# Reading the T65 corner of SdhE: a nanobody design review

A threonine at the end of a short helix sits at the centre of this site. It offers both a small side chain and an exposed stretch of backbone, and a binder can use both. The target is the FAD assembly factor SdhE from Alphaproteobacteria, a small protein that helps attach the FAD cofactor to succinate dehydrogenase. The binder is a nanobody. Every structure and every binding outcome below was computed from modelled complexes; none was measured.

Target, SdhE: MTGDAELETRRKRLLYRSVYRGNKENDILLGQFARAHIAEFGIAELDQYERLLDTGDNEIFDWITGKVEVPTEADTPVLRKLLAFRVRF

Starting nanobody: DVQLVESGGGLVQPGGSLRLSCAASGDISKFYNTGWYRQAPGKQRELVATIYIGGRTVYADSVKGRFTISRDNAKNTVYLQMNSLRPEDTAVYYCNAILLLGGGGIPEYWGQGTLVTVSS

Here is the predicted structure of the unmutated complex.
């Protein structure tokens, strides 16, 4: 399997994980973000995003809304993109 | 339905200050975010500032250090304090709010706008 095919397979898997978390707010927030950005992610961004998706839904929501400060170990370029991302109606 | 009513716009000299208010008919403590956009003649509407339900704020680079967004949940009002105003801040300023209903809907509401003119 070529590297491009492996990347695309990984992008599809992480998009699925973004849309179907089982928490309605995060499904919307992460689903829209992934649809807008996942195609541009290379290996480093996909690693950062996969670690983010391993994080609990309440933690992600609290970071996005500012209820809890982002800890240093979670503060990645991909998370910064998520924090800058505006959901659409 | 949520209604948003802006006030506080007007004519001000460069270097001056204005405070915009956005009064909401709904409980703003439950809005996902509330914020301000502006549109100058012939330009696209652009984000100025947003405050999220958890307190995080985001500003356009062009206003950082000069504008401050805040909210008063008891008064159901979001404010934009605008200092060191410049002619390029001249625009109609719109209040915007987004709710997350939990059922998959993302209703977005806009006010009618308040004009800010910065001129000698």
């Amino acid at each position: 399997m070529t590297g491009d095919a492996e990347l695309e397979t990984r992008r599809k898997r992480l998009l699925y994980r973004s849309v179907y978390r089982g928490n309605k707010e995060n499904d919307i927030l992460l689903g829209q973000f992934a649809r807008a950005h996942i195609a541009e992610f290379g290996i480093a961004e996909l690693d950062q995003y996969e670690r983010l998706l391993d994080t609990g839904d309440n933690e992600i929501f609290d970071w996005i809304t500012g209820k809890v400060e982002v800890p240093t170990e979670a503060d990645t370029p991909v998370l910064r993109k998520l924090l800058a991302f505006r959901v659409r109606f | 339905d949520v209604q948003l009513v802006e006030s506080g716009g007007g004519l001000v000299q460069p270097g001056g200050s204005l405070r915009l208010s956005c009064a909401a008919s709904g409980d703003i403590s439950k809005f996902y975010n509330t914020g301000w956009y502006r549109q100058a003649p012939g330009k696209q509407r652009e984000l100025v500032a947003t405050i999220y339900i958890g307190g995080r704020t985001v500003y356009a680079d062009s206003v950082k250090g000069r504008f401050t967004i805040s909210r008063d949940n008891a008064k159901n009002t979001v404010y934009l304090q605008m200092n060191s105003l410049r002619p390029e801040d001249t625009a109609v300023y719109y209040c915007n709010a987004i709710l997350l209903l939990g059922g998959g809907g993302i209703p977005e509401y806009w006010g009618q706008g308040t004009l800010v003119t910065v001129s000698s």

## The surface and the starting contacts

That threonine is T65. Around it lie target residues F61 and I64, a neighbouring helix carrying K24, E25, I28 and L29, and the end of the chain, from L83 to F89. The surface is mostly greasy, with positive charge at K24 and R86.

In the starting model, the binder's CDR2 ran along T65. Its G54, G55 and R56 made backbone hydrogen bonds there, while the R56 side chain bonded to the backbone of I64 and L83. Binder Y32, in CDR1, covered L29, F61, I64 and T65. CDR3 reached the E25–L29 helix and the chain end.

## The CDR3 tip against the E25–L29 helix

The first mutant carried L100F, at the tip of CDR3. It was a better predicted binder than the start and became the template. L100 had rested on target E25 and L29; F100 kept both and added F61. The larger, aromatic side chain probably covers more of this greasy patch.

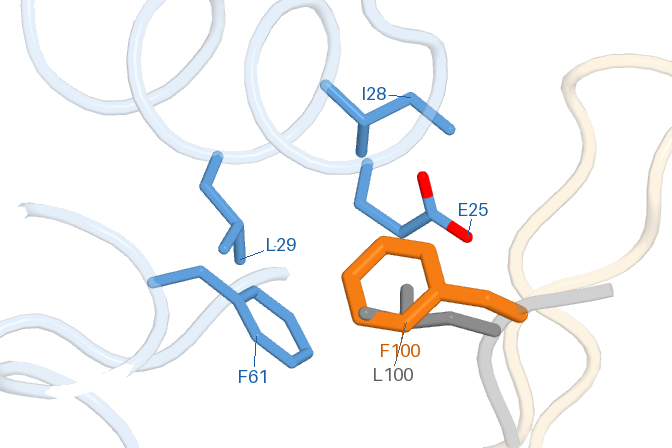
Close-up of L100F, with the old side chain gray, the new one orange, and target residues E25, I28, L29 and F61 blue. Throughout, dashed lines are the polar contacts of just the one model drawn; the text goes by what most predictions agree on, which may be fewer bonds.

Next came F100W with G103Y, both in CDR3. This pair was predicted to bind worse, so the template stayed. F100 had been lying against E25, L29 and F61, and G103 had only brushed K24. The model could not place the mutant reliably, so its new contacts are unknown. Two bulkier side chains may be too much for this space, though the swaps were not separated.

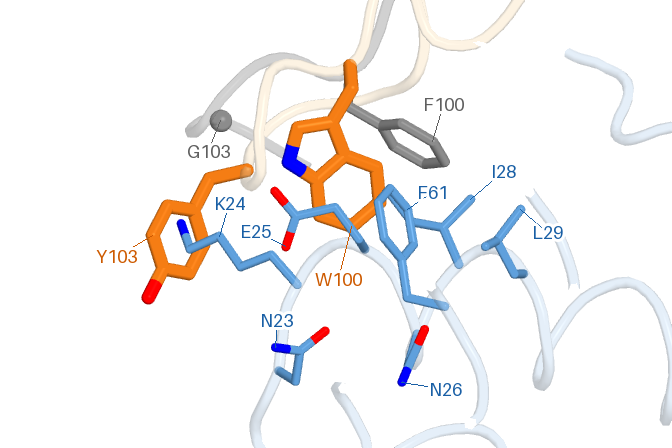
Close-up of F100W and G103Y laid onto the earlier pose, near target residues K24, E25, L29 and F61.

## CDR2 between T65 and R86

A triple mutant then combined I53S and V58D in CDR2 with G102S in CDR3. It outperformed the template in silico and replaced it. I53 had sat against T65, and S53 made only slight contact. V58 had no lasting partner, whereas D58 formed a salt bridge with target R86. S102, like G102, had no stable contact. F100 also reached F89, while framework Y37 lost a hydrogen bond to R86. Opposite charges at D58 and R86 are a plausible source of the gain, but no swap was tested alone.

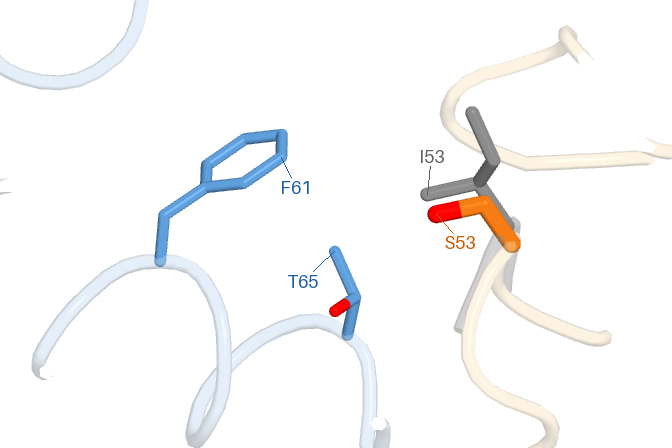
Close-up of I53S beside target residues F61 and T65.

Y52F, R56L and F100L were introduced together. The mutant was predicted to bind far worse, and the template held. Y52 had covered T65, R56 had supplied its hydrogen bonds and lain along L83, and F100 had touched E25, L29, F61 and F89. No dependable pose emerged for the mutant. Leucine cannot replace arginine's side-chain hydrogen bonds, which may be part of the cost, but the three swaps cannot be told apart.

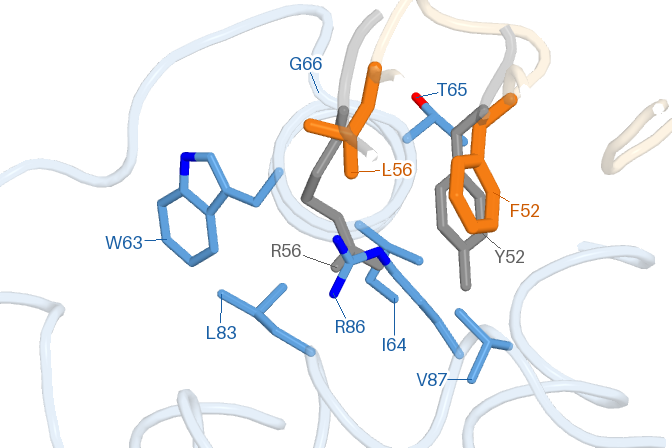
Close-up of Y52F and R56L near target residues I64, T65, L83 and R86.

## CDR1 and CDR3 at the chain end

The following mutant paired N33Q in CDR1 with I98L in CDR3. It was a better predicted binder and became the new template. N33 had no lasting contact; Q33 grazed R86. L98 stayed against F89, just as I98 had. F100 picked up I28 but gave up F61 and F89. With contacts both gained and lost, the model does not clearly explain the improvement, nor which swap supplied it.

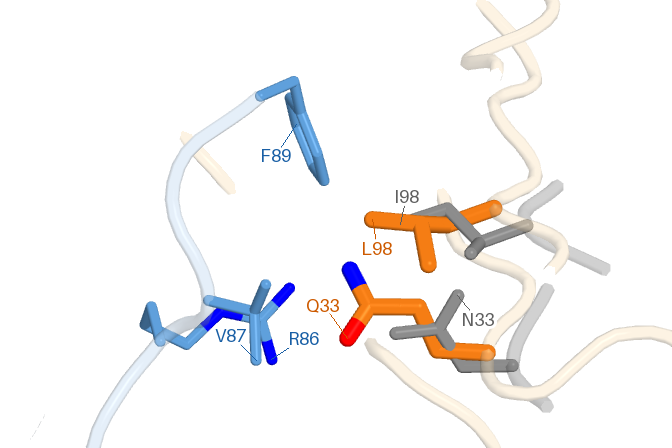
Close-up of N33Q and I98L near target residues R86, V87 and F89.

Q33W, G54T and F100H were tried as a set, touching all three loops. Predicted binding fell sharply, and the template was kept. Q33 had made light contact with R86, G54 had bonded through its backbone to T65, and F100 had rested on E25, I28 and L29. The mutant had no trustworthy pose. Histidine is smaller and more polar than phenylalanine, a likely poor match for the greasy helix, but its share of the loss is unknown.

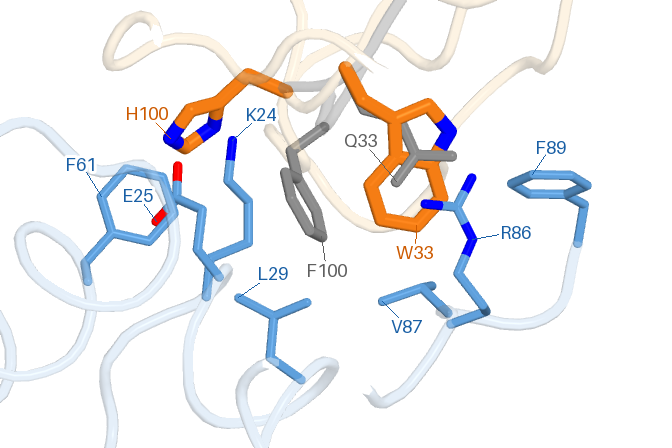
Close-up of Q33W and F100H laid onto the earlier pose, near target residues E25, L29, R86 and F89.

Another set joined Y52F and G54T in CDR2 to S102N in CDR3. It greatly underperformed the template in silico and was dropped. Here the model showed the binder in a shifted position. Y52 had covered T65 and hydrogen-bonded to R86; F52 lay on A84, F85 and R86 instead. T54 moved onto L83, losing the backbone bond of G54 to T65, and G55 lost its own. N102 gained a backbone hydrogen bond to E25 and a contact with F61, where S102 had only skimmed K24. Y32 left F61 and T65 and bonded to the backbone of L82 and F85, while Q33 settled on R86. The new contacts evidently did not make up for those lost at T65, though no single swap can be blamed.

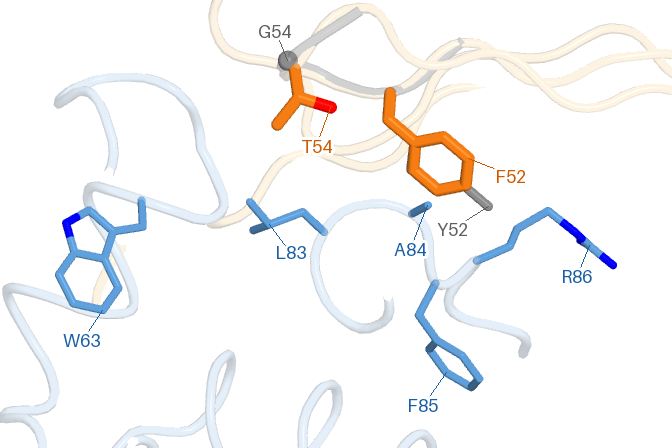
Close-up of Y52F and G54T with the old binder laid onto the new pose, near target residues W63, L83, A84, F85 and R86.

## Near K24, and behind the contact surface

T34M, in CDR1, was made alone. Predicted binding was essentially unchanged, and the template stayed. Neither T34 nor M34 held a lasting contact with the target, which fits the flat result.

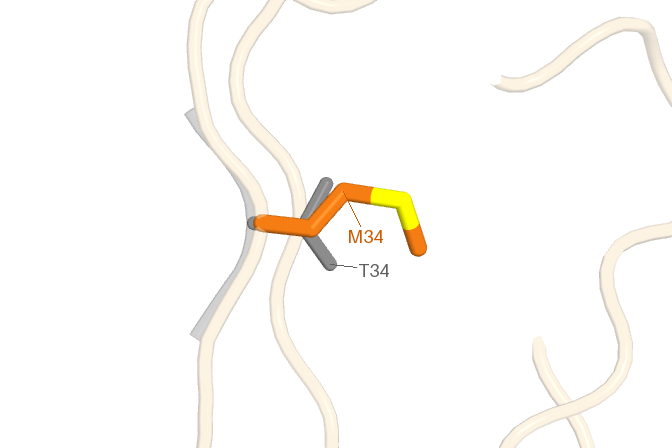
Close-up of T34M, where no target residue is close enough to be drawn.

S102A was also a single swap, in CDR3. It matched the template in silico, which was retained. Both S102 and A102 only skirted K24, so the serine's hydroxyl probably contributes little.

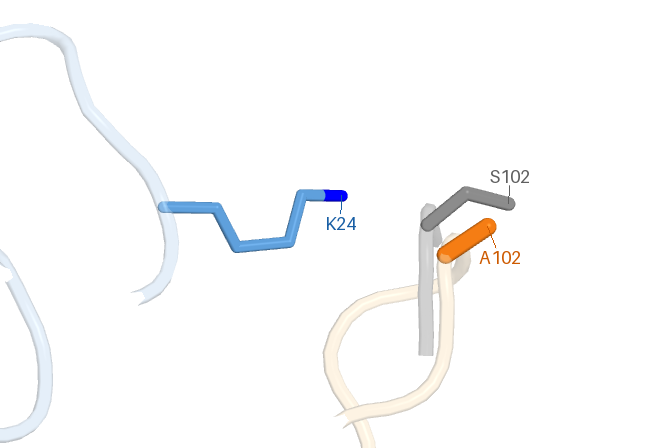
Close-up of S102A beside target residue K24.

Y32H in CDR1 was combined with S102Y and G104S in CDR3. The mutant was a far poorer predicted binder, leaving the template in place. Y32 had covered L29, F61, I64 and T65; S102 had lightly met K24, and G104 had done the same with K24 and I28. The mutant could not be placed with confidence. A smaller, more polar histidine would probably cover that patch less well than tyrosine, but the CDR3 swaps may also have contributed.

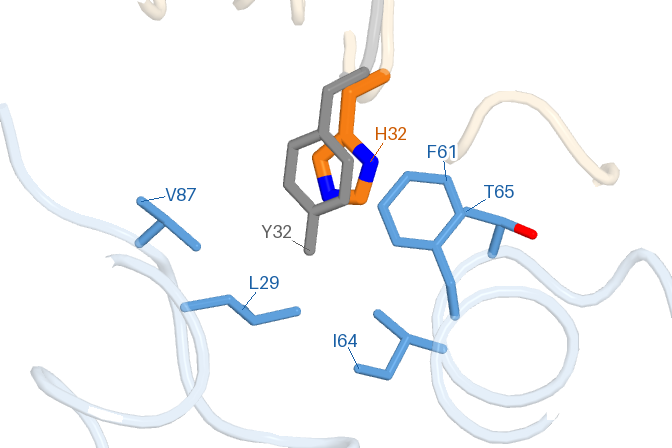
Close-up of Y32H near target residues L29, F61, I64 and T65.

L101K changed one CDR3 residue. It was predicted to bind about as well as the template, which did not change. L101 had made marginal contact with K24, and K101 made none that lasted. Two positive charges would tend to repel, but so slight a contact seems to have had little to lose.

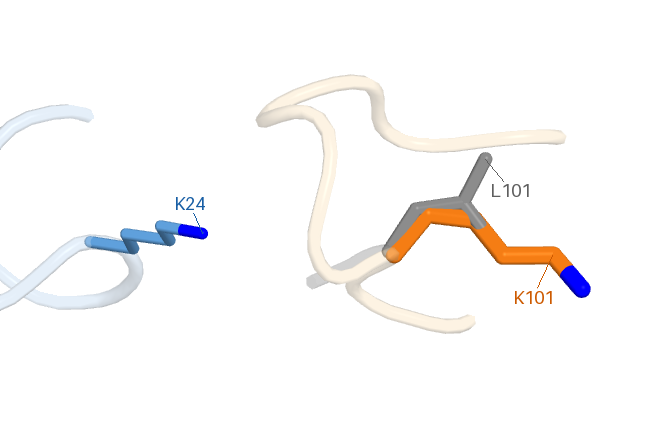
Close-up of L101K beside target residue K24.

## Position 50, the CDR3 base and R86

T50P in CDR2 was tested with L101V in CDR3. The pair came out level with the template in silico, and the template remained. T50 had hydrogen-bonded to R86 and lain against it; P50 had no stable contact. V101 met K24 as faintly as L101 had. Proline lacks threonine's hydroxyl, which fits the lost bond, yet losing it carried no clear predicted penalty.

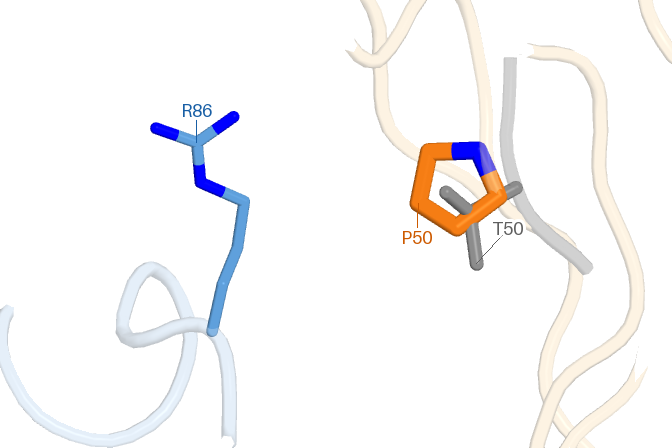
Close-up of T50P beside target residue R86.

L101V returned, this time with P107D near the base of CDR3. This mutant was predicted to boost binding and became the template. V101 again only grazed K24, and neither P107 nor D107 held a contact. Nearby I106 added V87. That change is too small to explain the result firmly, and P107D was never tested by itself.

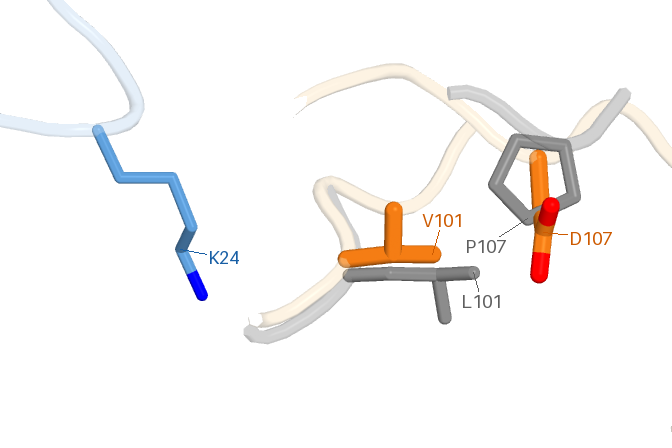
Close-up of L101V and P107D near target residue K24.

T34M was then repeated on this newer template. Once more, predicted binding hardly moved, and the template was kept. Position 34 still had no lasting contact with the target. Y37 lost its hydrogen bond to R86, apparently at little cost.

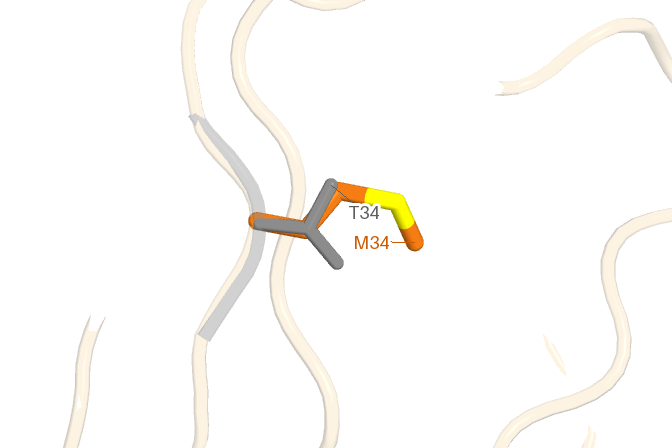
Close-up of T34M on the newer template, where no target residue is close enough to be drawn.

T50N and F100Y were made together. The mutant was predicted to bind far worse, so the template stood. T50 had hydrogen-bonded to R86, which N50 barely met. Y100 bonded to the backbone of E25 and touched E25, I28 and F61, but lost the contact with L29 that F100 had made. Y32 also left L29, and Y37 lost its bond to R86, even as D58 gained a salt bridge there. The extra hydroxyl may suit the greasy ground near L29 poorly, but T50N remains a possible contributor.

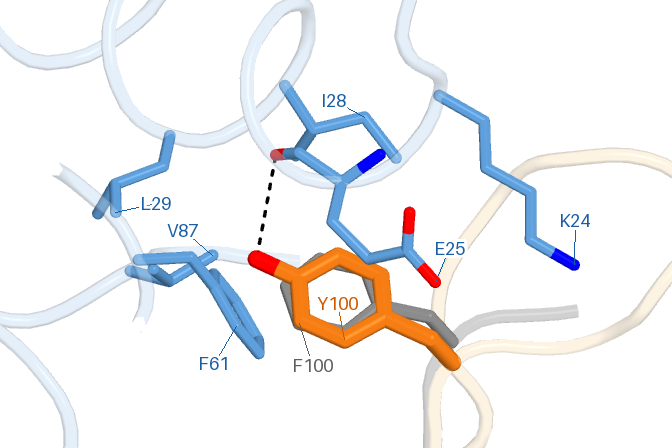
Close-up of F100Y near target residues E25, I28, L29 and F61.

T50P was next made alone. It outperformed the template in silico and took its place. The hydrogen bond from T50 to R86 gave way to a glancing contact from P50, and Y37 lost its bond to R86 as well. D58 now formed a salt bridge with R86, and framework W110 settled on F89. Removing threonine's competing polar group may leave R86 freer to pair with D58.

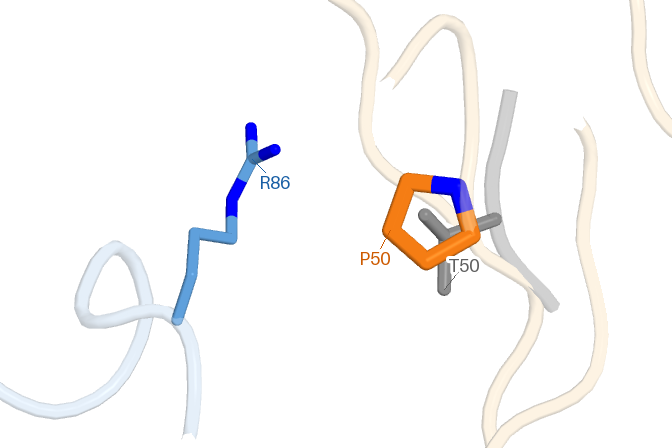
Close-up of T50P on the newer template, beside target residue R86.

## The CDR2 turn and the tyrosine patch

G54A altered only the CDR2 turn. It sharply diminished predicted binding, and the template was unchanged. A54 kept the backbone bond to T65 and even added contacts with T65, G66 and K67, while W110 lost F89. The contacts alone do not account for so large a drop; crowding from the added methyl group is one possibility.

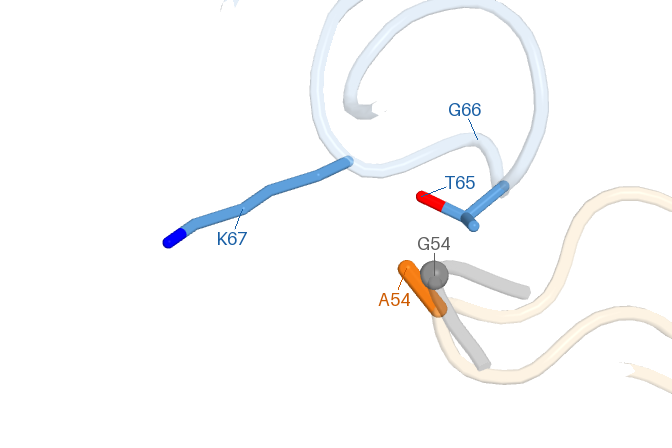
Close-up of G54A near target residues T65, G66 and K67.

Y52T in CDR2 was paired with V101Q in CDR3. The result was a much poorer predicted binder, and the template remained. T52 still touched T65 and hydrogen-bonded to its backbone, and Q101 made a backbone hydrogen bond to K24. However, G55 lost its bond to T65, and W110 lost F89. Losing tyrosine's broad aromatic ring may matter more than the added bonds, though the swaps came as a pair.

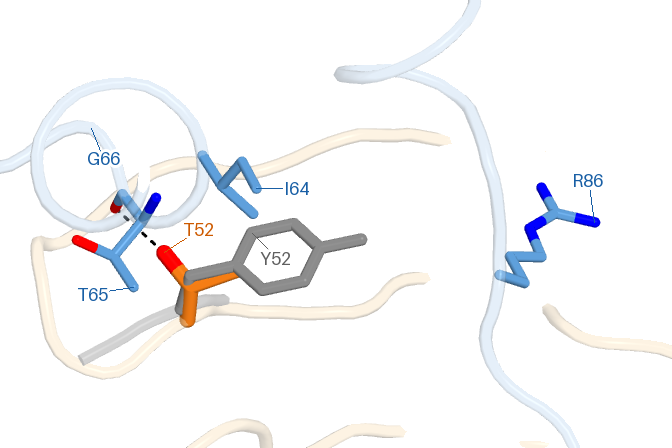
Close-up of Y52T near target residues I64, T65, G66 and R86.

Finally, Y32E, G55R and F100A changed one residue in each loop. Predicted binding dropped heavily, and the template stood. Y32 had covered L29, F61, I64 and T65; G55 had bonded to T65 through its backbone; F100 had lain on E25, I28 and L29. No firm pose was found. A charged glutamate is a likely poor match for the greasy patch under Y32, but all three swaps may share the loss.

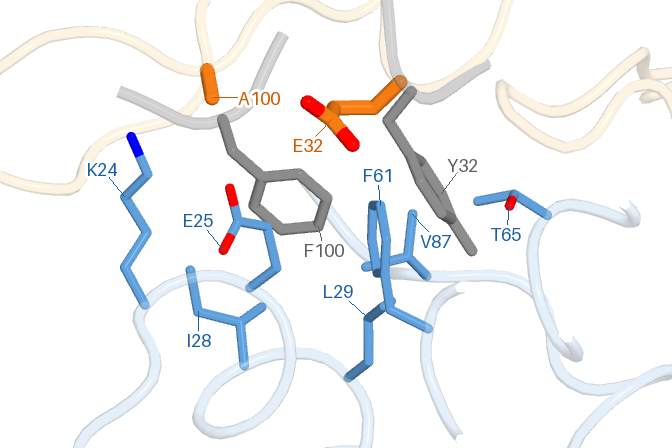
Close-up of Y32E and F100A laid onto the earlier pose, near target residues E25, I28, L29, F61 and T65.

The best design overall is therefore the T50P mutant, which also carries L100F, I53S, V58D, G102S, N33Q, I98L, L101V and P107D. It is predicted to bind far better than the start.

Final design: DVQLVESGGGLVQPGGSLRLSCAASGDISKFYQTGWYRQAPGKQRELVAPIYSGGRTDYADSVKGRFTISRDNAKNTVYLQMNSLRPEDTAVYYCNALLFVSGGGIDEYWGQGTLVTVSS

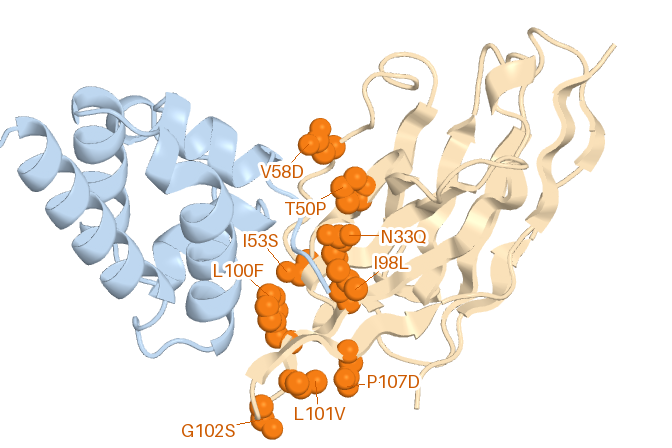
The whole final complex, with the target pale blue, the nanobody pale orange, and side chains that differ from the start shown as orange spheres.

## What this target wants from a binder

The predictions favor a large aromatic side chain at position 100, against E25, I28 and L29. Phenylalanine beat leucine in a clean comparison; tryptophan, histidine, tyrosine and alanine all appeared in poorer mutants, but always with other swaps. Tyrosine is favored at 32, over L29, F61, I64 and T65, and at 52, over T65. Replacements at both did badly, though never alone.

Along T65, the predictions favor a slim CDR2 turn. G54 is the clearest case, since alanine alone was costly there. G55 and R56 are best kept for their hydrogen bonds, with less certainty.

At R86, a negative charge at 58 looks useful, and proline at 50 helped by itself in the later template but not, paired with L101V, in an earlier one. Greasy side chains at 98 and 106, with W110, suit V87 and F89. Positions 34, 101 and 102 tolerated the single swaps tried, so they offer little leverage. Above all, the predictions advise against adding bulk at the turn or trading the aromatic residues for small or charged ones: new contacts elsewhere did not reliably compensate.